Student: A phenylalanine near the C terminus of the target, a bacterial co-chaperone DjlA N-terminal domain-containing protein, meets two helices of a 91-residue minibinder. What does this site want from a binder?

The target sequence is: MMPTAIKLTQLRKSIRARDTMYLSELSVAERKTFLELAYSVMALNGSHKEQEKAIFESFTHECGMPSYQLKQQDDIDAVIKVLTRSEMKNRRIVIVELFGIVLADGEYCENEAAFMLKLASSFGIEEFELKRLQRWVEAMNDLVHEGFSLIMKD

The starting binder is: GGRSRRERRREFRRGLTPAERAILWLAQRLLFYMAATADNFTEHDERVSRFWLDAMEALAKDIESPRARRIHERLIAVLRRAFEELVAASR

Predicted starting complex, target first:
């Protein structure tokens, strides 16, 4: 049985194309804005449950702000506008990370799709590029799920 | 093709409780995170990864089916072992 550290190295080689799109590359202000957007996106399908709280807290820890208090939920358009001044790379990072949220359960609903289109339009990201980013996240999700199926196989 | 893989993924997830779906989401995120940070694994990265593992373990306690709980606990244990090896290698 291969050591687990070797499996991580092999996984890293498989996902290297994504390794430049992490929340740590965002400024503090951009990370705060991302957290507001992530919470809003997670709320699109109904009430927040204990499980969604755990997912949101994972983002606050990744951003280095485990105690972050949501402040801008009553004006999400203002939140989006903050990021329109960011570098295009950072706007793409936000899009990719939000796709990670909305595509996670395999149910990409009309409310989530409308939000992502609004965001892309505000960010100056064309629809064909948005679809490319979406397909990229879906491909990564498929790879990880295949790996999980092998791990969880008895 | 992405359709058959995407359809299998959706069918698999539809049969899961909210706790199970959250565990799989966190597990996917953790795998990407550890793979991305393996070359320079900092104290921040260790804290983030440990929090995610602890969150998954707490969610597993909410799984009512004993068989489903054991399956998810096995996944978490594999990920924790990978995390511990990464911590050891970073020292």

Tutor: That residue is the target's F148, part of a largely helical site mixing hydrophobic and acidic side chains. All structures and outcomes here are computed, with no experimental confirmation. Each step makes one substitution in the best binder so far, which we call the reference.

Student: In helix 1, the binder's R13 rests against target A104 and D105 and hydrogen-bonds to the A104 backbone. Does R13W make the association less stable?

Tutor: No, the predicted association becomes far more stable, and this variant becomes the reference. W13 loses the hydrogen bond but touches both residues. Binder R9 now bonds to that backbone, while binder R8 and R21 form salt bridges with target E146 and D105, respectively. The broad ring may help seat the surrounding arginines.

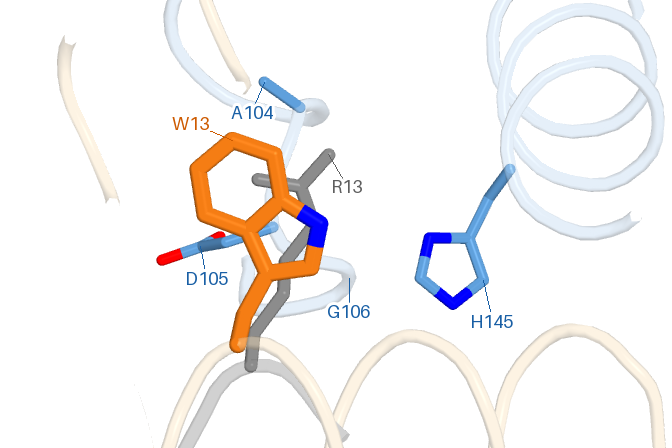
R13W beside target A104, D105, G106 and H145, with the old side chain gray, the new one orange and target residues blue. These views use one predicted model apiece and draw its polar contacts as dashes; the description keeps to bonds found in a majority of the models.

Student: Binder H44, in helix 3, hydrogen-bonds to the backbone of target E62. Is binding enhanced by H44N?

Tutor: No, predicted binding is greatly diminished. N44 makes no lasting contact, and the new bonds from binder R8 and R9 disappear. Asparagine may be too short to replace histidine here.

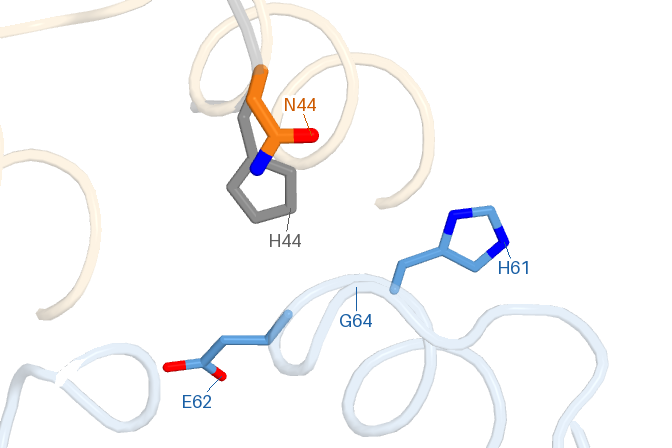
H44N with target H61, E62 and G64.

Student: In the same helix, binder L59 lies against target Q51. Is L59R tighter or looser than the reference?

Tutor: Neither; predicted affinity about matches it, so leucine stays. R59 finds no steady partner, which suggests that the original contact contributes little.

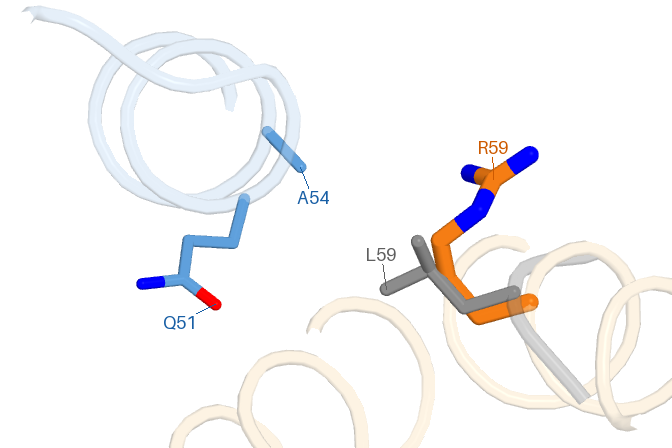
L59R with target Q51 and A54.

Student: In helix 2, binder Q28 hydrogen-bonds to target N141 and touches V144. Does Q28T improve binding?

Tutor: No, computed binding is on a par, and the reference stands. The shorter threonine keeps only the V144 contact, so the hydrogen bond appears dispensable.

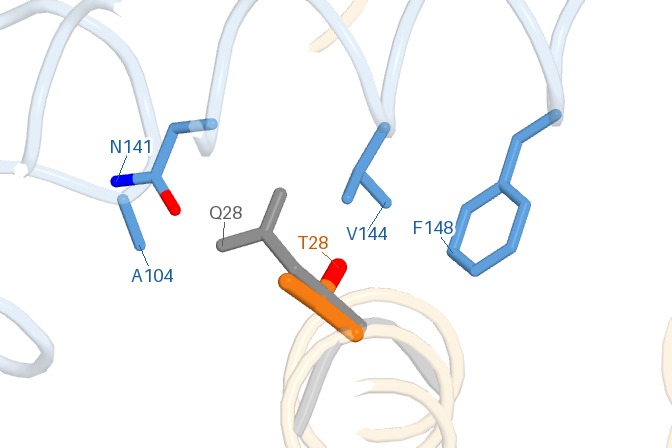
Q28T with target A104, N141, V144 and F148.

Student: Binder L31, further along helix 2, nestles against target L11, V144 and F148. Is binding gained or reduced with L31A?

Tutor: Sharply reduced, in the prediction. Alanine only grazes target L11. Trimming the leucine probably leaves this hydrophobic patch unfilled.

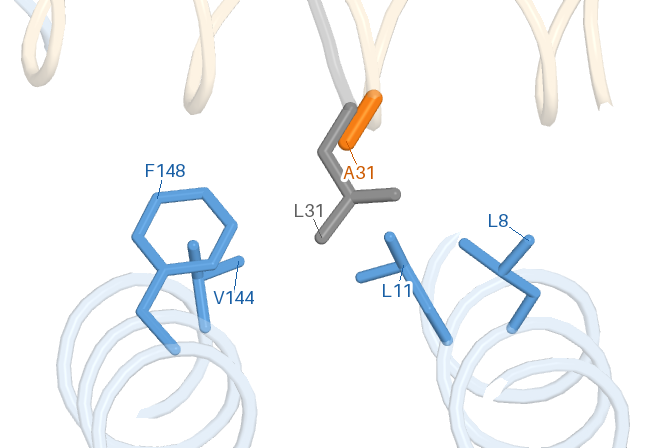
L31A with target L8, L11, V144 and F148.

Student: Binder A36, late in helix 2, touches target Y22. So if I introduce A36V, does binding go down?

Tutor: Yes, predicted binding drops steeply. Valine still touches Y22, but binder R8 loses its salt bridge and R9 its bonds to the target backbone, although R5 gains a bridge to target D142. The branched side chain may shift how the binder sits; the local contact alone doesn't explain the loss.

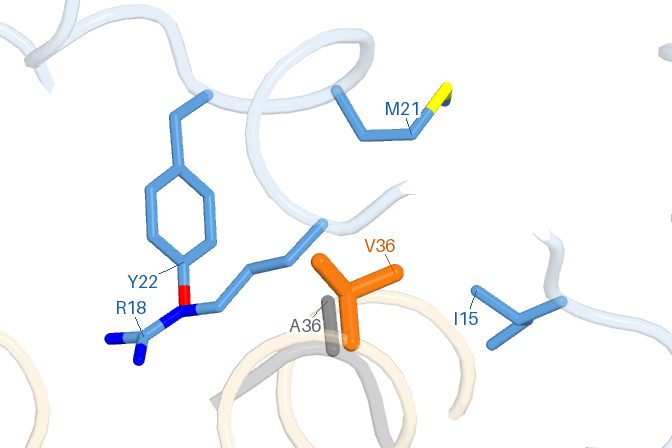
A36V with target I15, R18, M21 and Y22.

Student: Back in helix 1, binder R8 pairs with target E146. Does R8K make the association less stable?

Tutor: No, modelled stability is about the same, and R8 stays. Lysine gives up the salt bridge and merely brushes target H145, so that bridge seems to matter little by itself.

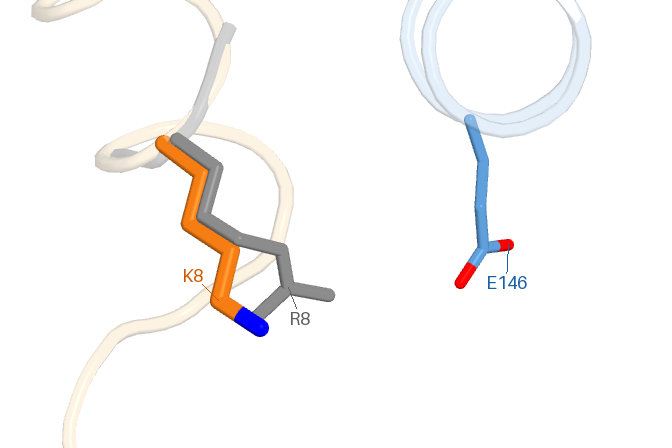
R8K with target E146.

Student: Binder R14, also in helix 1, forms a salt bridge with target E107. Is binding enhanced by R14K?

Tutor: No, it is predicted to be much diminished. K14 holds no steady contact, and binder R9 and R74 each lose a bond to the target backbone. The charge is the same, so arginine's reach and forked tip are probably what count.

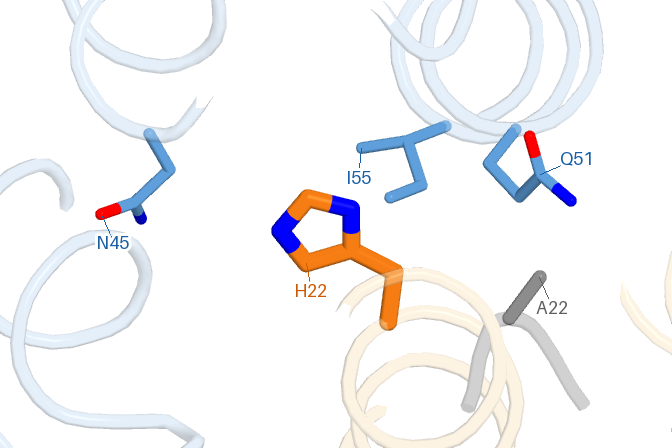
R14K with target E107.

Student: Binder A22, in helix 2, sits against target Q51. Is A22H a tighter or a looser binder?

Tutor: Far looser, by prediction. The pose is too uncertain for its contacts to be read. Histidine may be too bulky for the space, but that is conjecture.

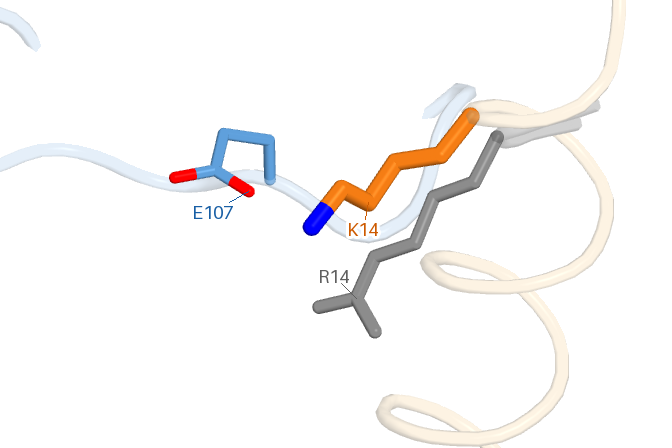
A22H with target N45, Q51 and I55.

Student: A turn later, binder W25 leans on target I55 and F59. Compared with the reference, does W25F improve binding?

Tutor: Yes, predicted binding improves, and F25 joins W13 in the reference. Phenylalanine keeps both contacts and adds target I101 and A104, while binder R29 gains a hydrogen bond to target S58. The smaller ring likely fits this hydrophobic pocket more snugly.

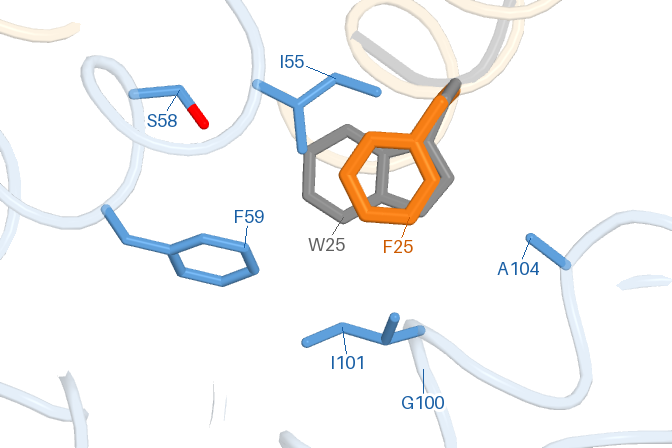
W25F with target I55, F59, I101 and A104.

Student: In helix 4, binder E85 only skims target T4 and A5. Is binding gained or reduced with E85L?

Tutor: Neither; computed binding is essentially unchanged, so E85 stays. Leucine makes no persistent contact, presumably because the position lies at the fringe of the interface.

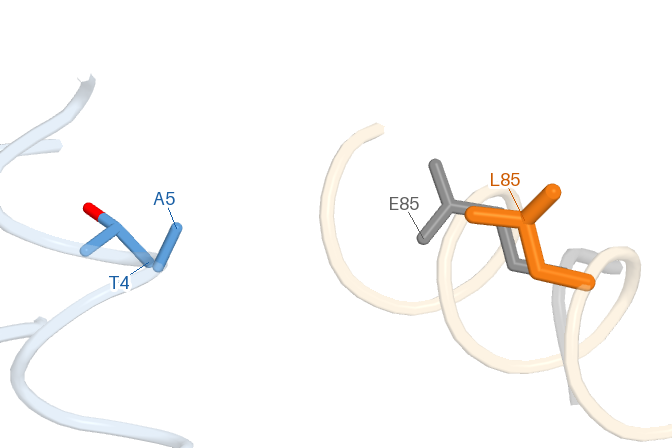
E85L with target T4 and A5.

Student: Binder W52, in helix 3, covers target S58 and E62 and hydrogen-bonds to the S58 backbone. If I introduce W52K, does binding go down?

Tutor: No, predicted binding goes up, and K52 is carried into the reference. Lysine hydrogen-bonds to S58 and forms a salt bridge with E62, so a positive charge seems to suit this polar spot better than a large ring. Binder H44 loses its bond to the E62 backbone, suggesting that this bond is not essential, at least with K52 present.

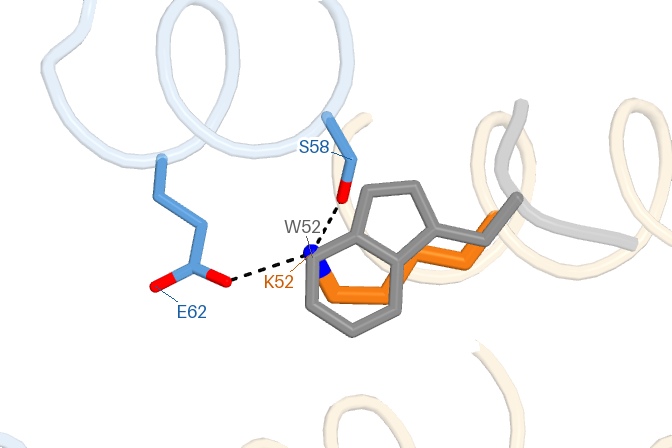
W52K with target S58 and E62.

Student: Binder F32, in helix 2, contacts target I15, M140 and V144. Does F32M destabilize the association?

Tutor: No, predicted stability is about the same, and F32 remains. Methionine keeps I15 and V144 but loses M140. Its flexible hydrophobic chain apparently covers enough of the patch.

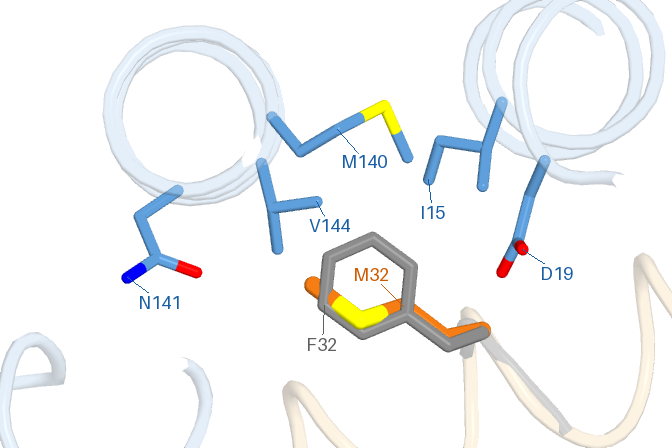
F32M with target I15, M140, N141 and V144.

Student: In helix 1, binder R6 forms a salt bridge with target E138 and hydrogen-bonds to the backbone of target G106. Does R6K enhance binding?

Tutor: No, modelled binding is essentially unaltered, so R6 stays. Lysine loses the backbone bond but, unlike at position 14, keeps the salt bridge, which may be sufficient.

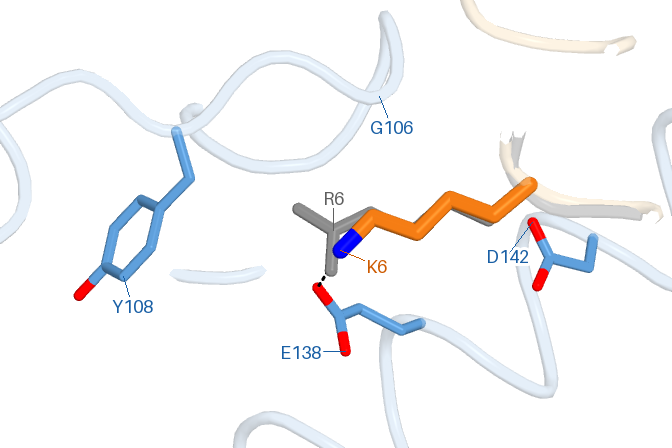
R6K with target G106, Y108, E138 and D142.

Student: Binder W13 lies against target A104 and D105. Relative to the reference, is W13M tighter or looser?

Tutor: Neither; expected affinity is similar, and W13 is kept. Methionine retains only the D105 contact, while binder L24 and Q28 pick up target M152 and F148, respectively. The earlier gain may therefore reflect a sizeable nonpolar side chain more than the ring itself.

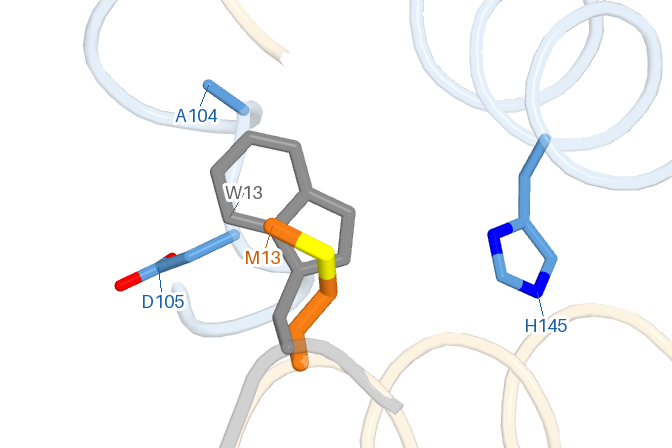
W13M with target A104, D105 and H145.

Student: Which design ranks highest overall?

Tutor: The one carrying R13W, W25F and W52K. It is predicted to bind far better than the start, and its interface is modelled with confidence.

Its sequence is: GGRSRRERRREFWRGLTPAERAILFLAQRLLFYMAATADNFTEHDERVSRFKLDAMEALAKDIESPRARRIHERLIAVLRRAFEELVAASR

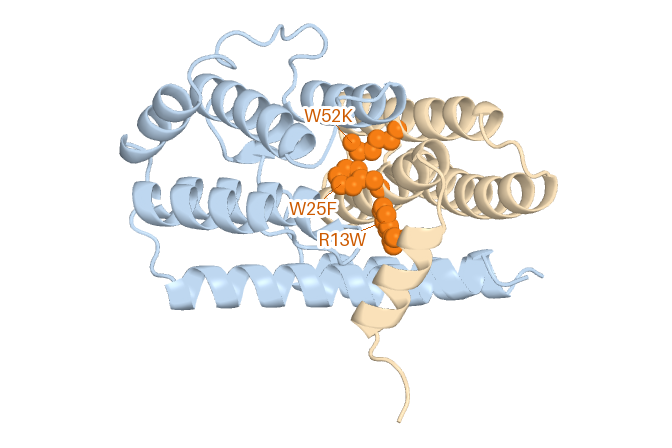
The whole final complex, with the target pale blue, the binder pale orange and the side chains that differ from the start as orange spheres.

Student: So what does this target want from a binder?

Tutor: The predictions favor a hydrophobic face on binder helix 2, with carefully matched sizes: phenylalanine at 25 against target I55, F59, I101 and A104, leucine at 31 against target L11, V144 and F148, and phenylalanine or methionine at 32. In helix 1, they favor tryptophan or methionine at 13. Around these, they favor positive side chains that reach the target's acids, especially arginine at 14 for E107 and lysine at 52 for E62.

Binder positions 6, 8, 28, 59 and 85 tolerate the substitutions tried, without clear benefit. The changes to avoid, according to the predictions, are enlarging the alanines at 22 and 36, trimming L31, and replacing H44 with asparagine or R14 with lysine.